# Side-chain swaps in a nanobody against a bacterial carboxypeptidase family protein

Target, a bacterial carboxypeptidase family protein or one domain of it: MKMKLVDSNSKKPLANTRMQLQIKGKNSGFLTLTTDPKGEFTLDDKYKNQQMTASVNGMQSQWTTISENATIQIASRQSVMEKMK

Starting binder, a 126-residue nanobody: EVQLVESGGGLVQPGGSLRLSCAASGRSLSLYVMAWFRQAPGQEREFVAGIDSDGGFTLYADSVRGRFTNSRDNSKNTLYLQMNSLRAEDTAVYYCAAMPASRGYFNGDESDLDYWGQGTLVTVSS

Predicted structure:
């Protein structure tokens, strides 16, 4: 399954970004991924319909259902700091 | 190769606290998923806690959730286990262990860990 990581404030894809991903449900666990130049990543189909959350540089996303073309939204440290200025 | 050395074990009364340390050398801990396991006398070694390479996500065995906190300080190349509200059942040799973060999915399976420390004994007794 192909999915995308985007900045929740700017809505732009987070390309080439190392992230930690936690999967909740049967066989809960975590892994490290790096998104491609389009901000995309893949997961095994066995995780379909489980919940995932991502962490990038200490920022954590909302829980998102794992499905084809799902999008994880996460605030980058840069965009959060710019918003708070 | 990463080398791991645990410390901070000892004798403590029920309800007490201990903080275990796992000092790493040879490689930066930022490259590894880190975990704590424990083995009580006559028991199989069991998963206690795991933490991802950046410290963003942790896993805990149900028996320790809410009482133990796994953390890491990558600038000191050290993993920590803060143990609160200790019980007699927590008596065991505690091991830190590591697997490369790039290997893939970690869910507490002992067989995924490549590098192990020697262990530190925690005894909880009145």
């Amino acid at each position: 399954m192909k999915m995308k990581l985007v900045d929740s404030n700017s809505k732009k894809p987070l390309a080439n970004t190392r992230m930690q991903l936690q999967i909740k449900g049967k066989n809960s666990g975590f892994l490290t991924l790096t998104t491609d130049p389009k901000g995309e990543f893949t997961l095994d189909d066995k995780y379909k319909n489980q919940q995932m959350t991502a962490s990038v540089n200490g920022m954590q996303s909302q829980w998102t259902t794992i499905s084809e073309n799902a999008t994880i939204q996460i605030a980058s440290r840069q965009s959060v700091m710019e918003k708070m200025k | 190769e990463v080398q791991l050395v645990e410390s901070g074990g000892g004798l403590v009364q029920p309800g007490g606290s201990l903080r275990l340390s796992c000092a790493a050398s040879g490689r930066s801990l930022s490259l590894y998923v880190m975990a704590w396991f424990r083995q009580a006398p006559g028991q199989e070694r069991e998963f206690v806690a795991g933490i991802d390479s950046d410290g963003g996500f942790t896993l805990y065995a149900d028996s320790v959730r809410g009482r133990f906190t796994n953390s890491r300080d990558n600038s000191k190349n050290t993993l920590y286990l803060q143990m609160n509200s200790l019980r007699a059942e927590d008596t065991a040799v505690y091991y830190c262990a590591a697997m490369p973060a790039s290997r893939g999915y970690f869910n507490g399976d002992e067989s995924d860990l490549d590098y192990w420390g020697q262990g530190t004994l925690v005894t909880v007794s009145s």

The target site consists mostly of strands, carrying Arg18, Gln20 to Ile23, Gly29 to Thr32 and Thr53 to Ser55. Loops add Asn27, Ser28 and Gln60, and a helix adds Tyr47.

All structures and binding effects here are computed, and none has been tested experimentally. Each mutant is compared with the template, the best design so far. Swaps are always in the binder, which is numbered sequentially rather than by an antibody scheme.

## S53E

Binder Ser53, in CDR2, hydrogen-bonds to target Arg18. What is the predicted effect of S53E on binding?

Result: Negative. No reliable pose emerges. Glutamate might suit an arginine, but here it may crowd negative charge between binder Asp52 and Asp54.

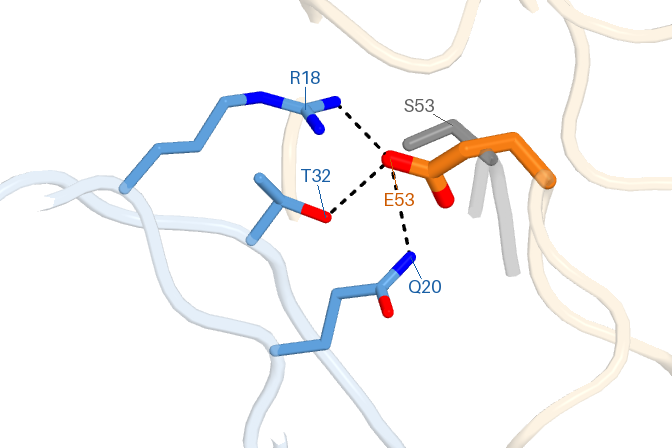
S53E near target Arg18, Gln20 and Thr32, with the old side chain gray, the new one orange and target residues blue. Each close-up shows one of several predicted models, with close polar atoms joined by dashes; only those that persist from model to model count as bonds in the text.

## S30R+D52E

Binder Ser30, in CDR1, grazes target Arg18, while Asp52, in CDR2, rests against target Gln20 and Phe30. Could these swaps cost the binder some grip?

Result: Yes, the predicted grip loosens greatly, and the pose is uncertain. Repulsion between arginines or an overlong glutamate could be responsible.

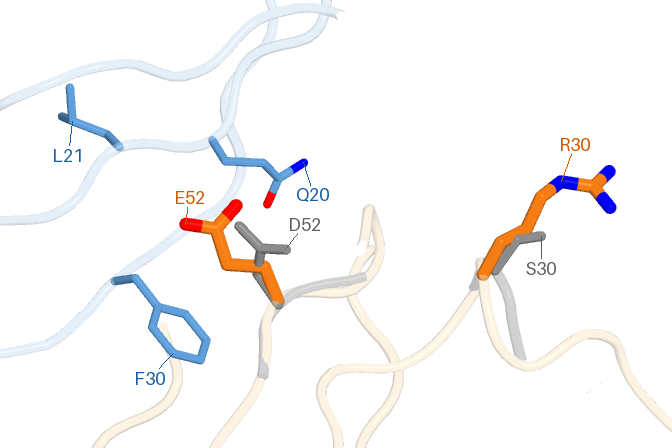
S30R+D52E overlaid on the template's pose, with target Gln20, Leu21 and Phe30.

## S53T+L59V

Binder Ser53 bonds to target Arg18, and Leu59, also in CDR2, brushes target Ser28, Gly29 and Phe30. Might this mutant be expected to bind more poorly?

Result: Yes, poorer binding is expected, with no dependable pose. Both new side chains branch near the backbone, which may strain the loop.

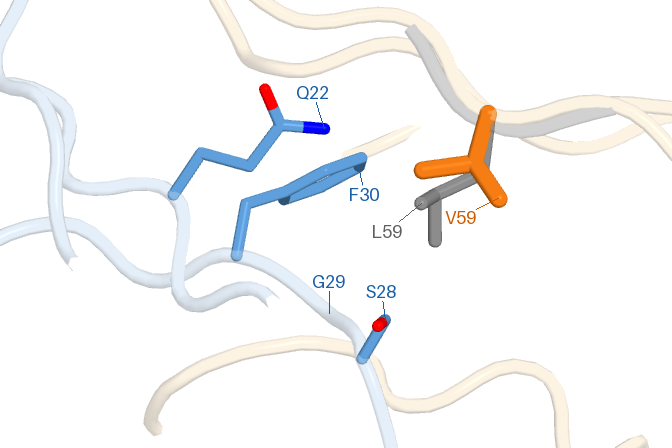
L59V overlaid on the template's pose, with target Gln22, Ser28, Gly29 and Phe30.

## L59F

Binder Leu59 lies lightly against target Ser28 to Phe30. What happens to binding with phenylalanine here?

Result: It likely goes down sharply. The binder cannot be placed reliably, perhaps because a rigid ring fits this edge poorly.

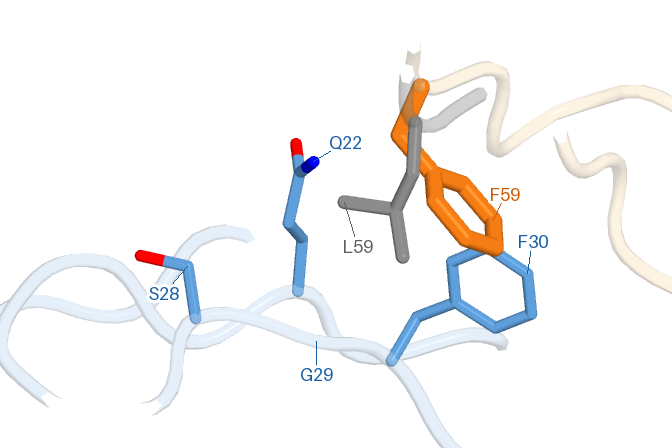
L59F overlaid on the template's pose, with target Gln22, Ser28, Gly29 and Phe30.

## V33F+D54G

Binder Val33, in CDR1, touches target Phe30. Asp54, in CDR2, forms a salt bridge with target Arg18 and leans on Gln20. Is the pair tolerated without loss of affinity?

Result: Yes, and predicted affinity even improves, making this the new template. Binder Phe33 reaches target Leu31 as well as Phe30, while Gly54 makes no lasting contact. Extra hydrophobic burial may outweigh the lost salt bridge, though neither swap is tested alone.

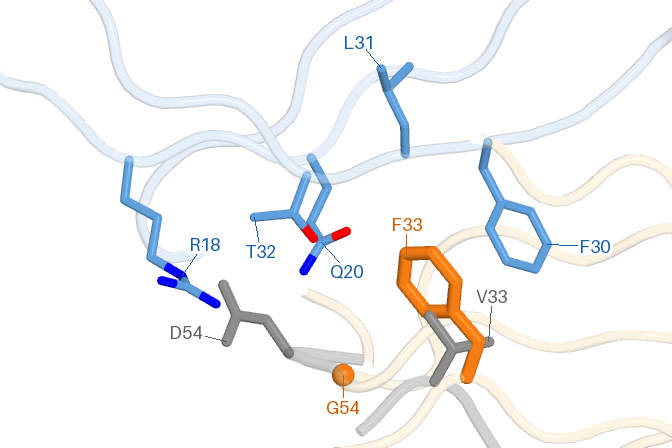
V33F+D54G with target Arg18, Gln20, Phe30, Leu31 and Thr32.

## I51W+T58Y

In CDR2, binder Ile51 only skims target Phe30, and Thr58 makes a backbone hydrogen bond to target Gln22. How do these swaps alter recognition?

Result: Predicted recognition worsens greatly, leaving no trustworthy pose. The large rings may distort the loop.

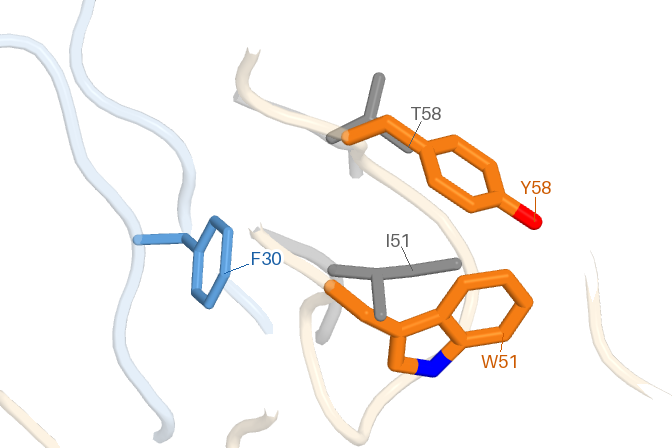
I51W+T58Y overlaid on the template's pose, with target Phe30.

## S53E+Y105F

Binder Ser53 now hydrogen-bonds to target Gln20. Tyr105, in CDR3, nestles against target Ile23, Gly29, Phe30, Leu31 and Tyr47, and hydrogen-bonds to the backbone of Asn27 and Gly29. What effect is predicted?

Result: Positive. This mutant becomes the template. Binder Glu53 forms a salt bridge with target Arg18, and both touches and hydrogen-bonds to Thr32. Phe105 gives up the hydrogen bonds but keeps the packing and adds target Ser28.

S53E alone scored worse in the starting design. With binder Asp54 gone, glutamate may now have Arg18 to itself, although Y105F could also account for the gain.

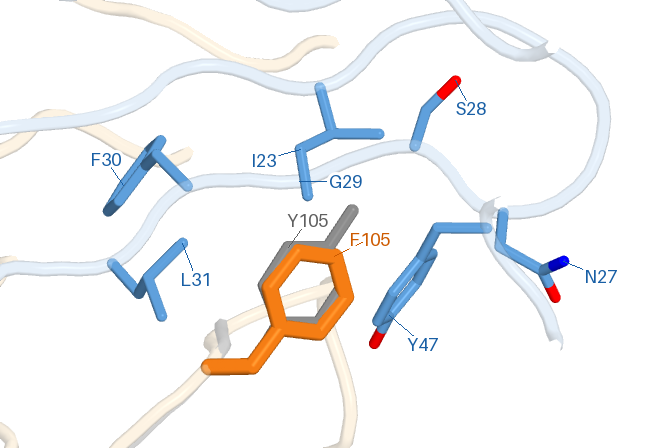
Y105F with target Ile23, Asn27 to Leu31 and Tyr47.

## F105S

Binder Phe105 covers a largely hydrophobic patch formed by target Ile23, Ser28 to Leu31 and Tyr47. Could serine weaken the grip?

Result: Yes, the modelled grip is far looser and the pose unreliable. A small polar side chain probably leaves this patch uncovered.

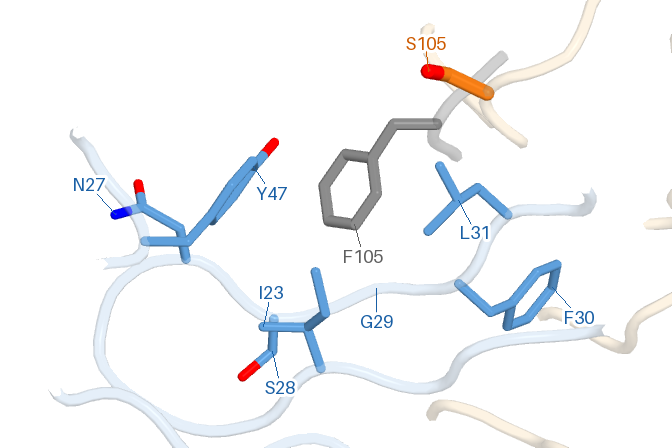
F105S overlaid on the template's pose, with target Ile23, Asn27 to Leu31 and Tyr47.

## F57E+A101Y

Binder Phe57, in CDR2, spreads across target Gln20 to Gln22, Phe30, Thr53 to Ser55 and Gln60. Ala101, in CDR3, grazes target Arg18 and Thr32. Should poorer binding be expected?

Result: Yes, much poorer binding is expected, and no convincing pose appears. Trading a well-packed ring for a charge is a plausible cause, but the new tyrosine may contribute.

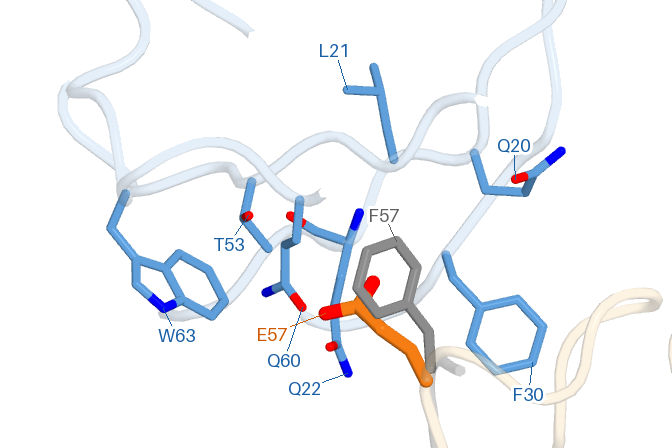
F57E overlaid on the template's pose, with target residues including Gln20, Gln22, Phe30 and Thr53.

## F33N+L59S

Binder Phe33 lies against target Phe30, Leu31 and Thr32, and Leu59 also meets Phe30. What happens to binding in this mutant?

Result: It likely falls steeply, with the pose left uncertain. Both swaps put smaller, polar groups beside target Phe30, probably sacrificing hydrophobic contact.

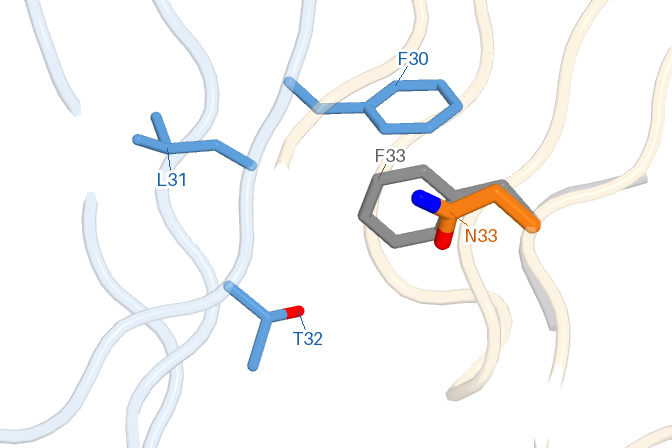
F33N overlaid on the template's pose, with target Phe30, Leu31 and Thr32.

## D52N

Binder Asp52 rests on target Phe30. Is asparagine tolerated without loss of affinity?

Result: Yes, computed affinity even rises, and D52N joins the template. Asn52 keeps its contact with target Phe30 and hydrogen-bonds to Gln20, as binder Glu53 now does too. The amide is similar in size to aspartate but can donate a hydrogen bond, and a neutral group is probably easier to bury beside a ring.

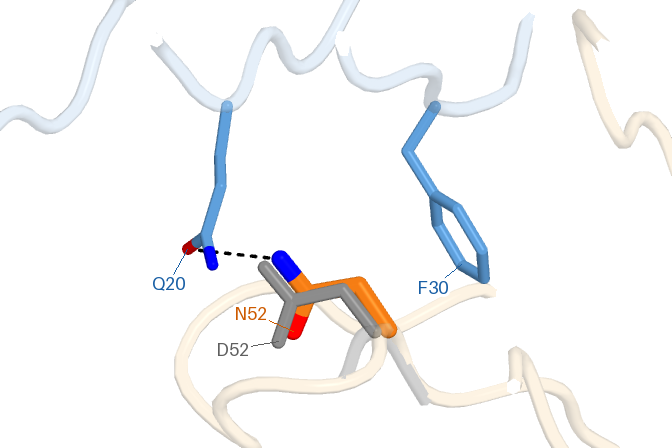
D52N with target Gln20 and Phe30.

## L59Y+F105L

Binder Leu59 now sits against target Ser28 and Gly29, and Phe105 spans target Ile23, Ser28 to Leu31 and Tyr47. How do these swaps change recognition?

Result: Modelled recognition becomes much worse. Tyr59 shifts onto target Phe30, and Leu105 retains only Gly29 and Leu31. Either may be at fault, though a ring at position 59 also fared badly in L59F.

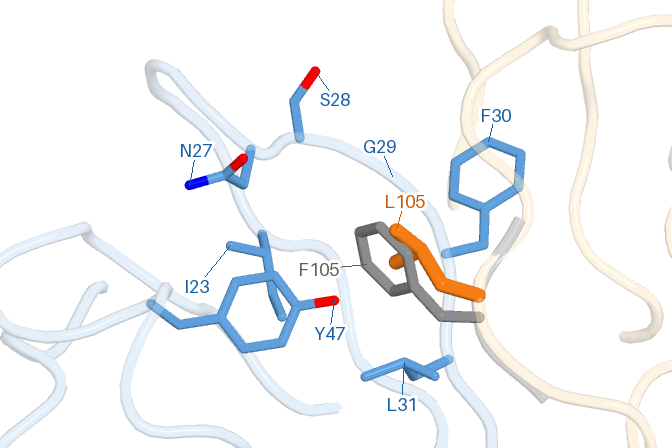
F105L with target Ile23, Asn27 to Leu31 and Tyr47.

## G104A

Binder Gly104, in CDR3, makes only glancing contact with target Phe30 and Leu31. What is the predicted effect of alanine?

Result: Negative, strongly so, and no firm pose is found. Such slight contacts do not explain the loss; the loop may need a backbone shape that glycine adopts most easily.

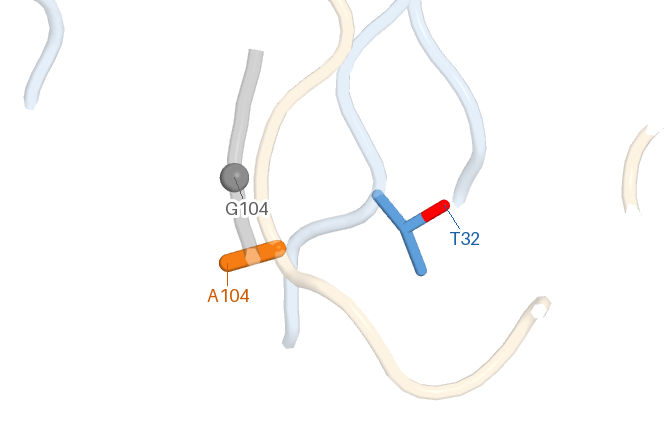
G104A with target Thr32.

## F105V

Binder Phe105 contacts target Ile23, Ser28 to Leu31 and Tyr47. Could valine cost the binder some grip?

Result: No, the predicted grip stays about as before, and the template keeps Phe105. Val105 touches only target Leu31, and binder Leu59 loses target Ser28. The contacts do not explain this tolerance, but an aromatic ring appears not to be essential.

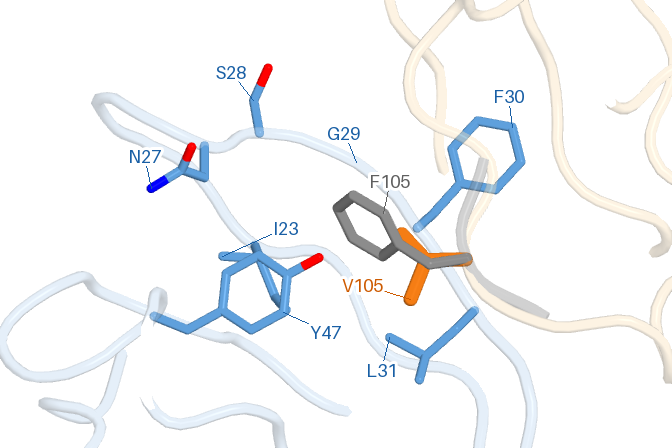
F105V with target Ile23, Asn27 to Leu31 and Tyr47.

## G54A+G104P

Binder Gly54 brushes target Gln20, and Gly104 skims target Phe30 and Leu31. Might this mutant bind more poorly?

Result: Yes, far poorer binding is expected, without a credible pose. Both swaps restrict the backbone, proline especially. The result agrees with G104A but cannot isolate position 54.

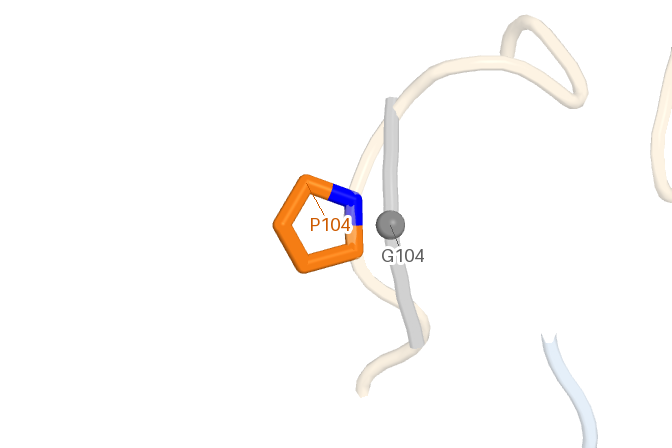
G104P overlaid on the template's pose, with no target residue near enough to draw.

## F105G

Binder Phe105 fills the patch around target Ile23, Leu31 and Tyr47. What happens to binding without its side chain?

Result: It likely drops a long way, and the placement is doubtful. Glycine presumably lacks even the modest hydrophobic contact that valine supplies.

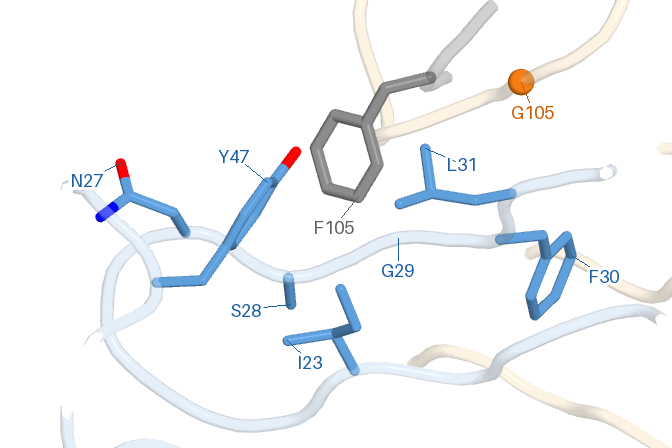
F105G with target Ile23, Asn27 to Leu31 and Tyr47.

## L59N+F105H

Binder Leu59 touches target Ser28 and Gly29, next to the patch under Phe105. Are asparagine and histidine tolerated without loss of affinity?

Result: No, much of the predicted affinity is lost, and the pose is unsettled. Histidine keeps a ring, but both swaps add polarity where hydrophobic side chains seem preferred.

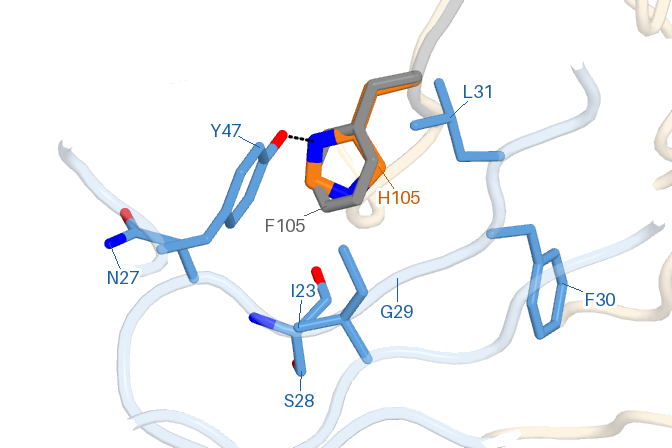
F105H with target Ile23, Asn27 to Leu31 and Tyr47.

## I51Y

Binder Ile51 lies just within reach of target Phe30. How does tyrosine alter recognition?

Result: Predicted recognition worsens. Tyr51 still only grazes target Phe30, while binder Leu59 trades target Ser28 for Phe30. The added bulk may nudge CDR2 without gaining useful contact.

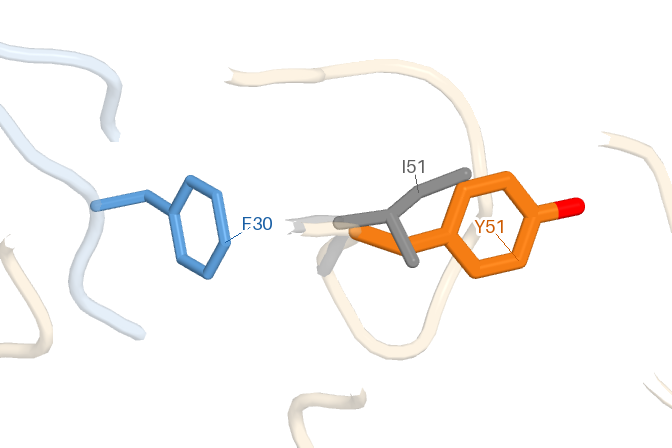
I51Y with target Phe30.

## The overall best design

The best design carries V33F+D52N+S53E+D54G+Y105F. It is predicted to bind far better than the start, with moderate confidence in the modelled interface.

Final sequence: EVQLVESGGGLVQPGGSLRLSCAASGRSLSLYFMAWFRQAPGQEREFVAGINEGGGFTLYADSVRGRFTNSRDNSKNTLYLQMNSLRAEDTAVYYCAAMPASRGFFNGDESDLDYWGQGTLVTVSS

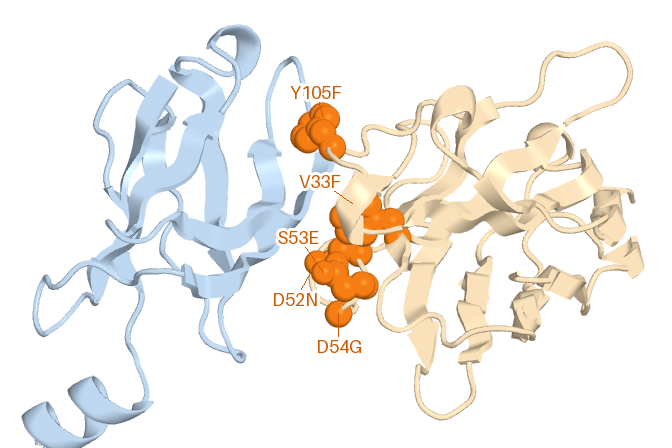
The whole final complex, with the target pale blue, the binder pale orange and side chains that differ from the start as orange spheres.

## What this target wants from a binder

The predictions favor hydrophobic cover around target Phe30, supplied by binder Phe33, Phe57, Phe105 and Phe106. Position 105 also faces target Ile23, Leu31 and Tyr47, and does about as well with valine. Backbone hydrogen bonds run from binder Thr58 to target Gln22 and from Phe106 to target Phe30.

On the polar side, they favor a neutral amide at binder position 52 for target Gln20. Glutamate at 53 pairs with target Arg18, but is favored only in designs that also carry Phe33, Gly54 and Phe105.

The models also favor keeping binder Ile51, Leu59 and Gly104. They disfavor rings at 51 or 59, serine or glycine at 105, and, tentatively, crowded acidic side chains at 52 to 54. Polar replacements at 33, 57 and 59 also look unfavorable, although each appears only alongside another swap.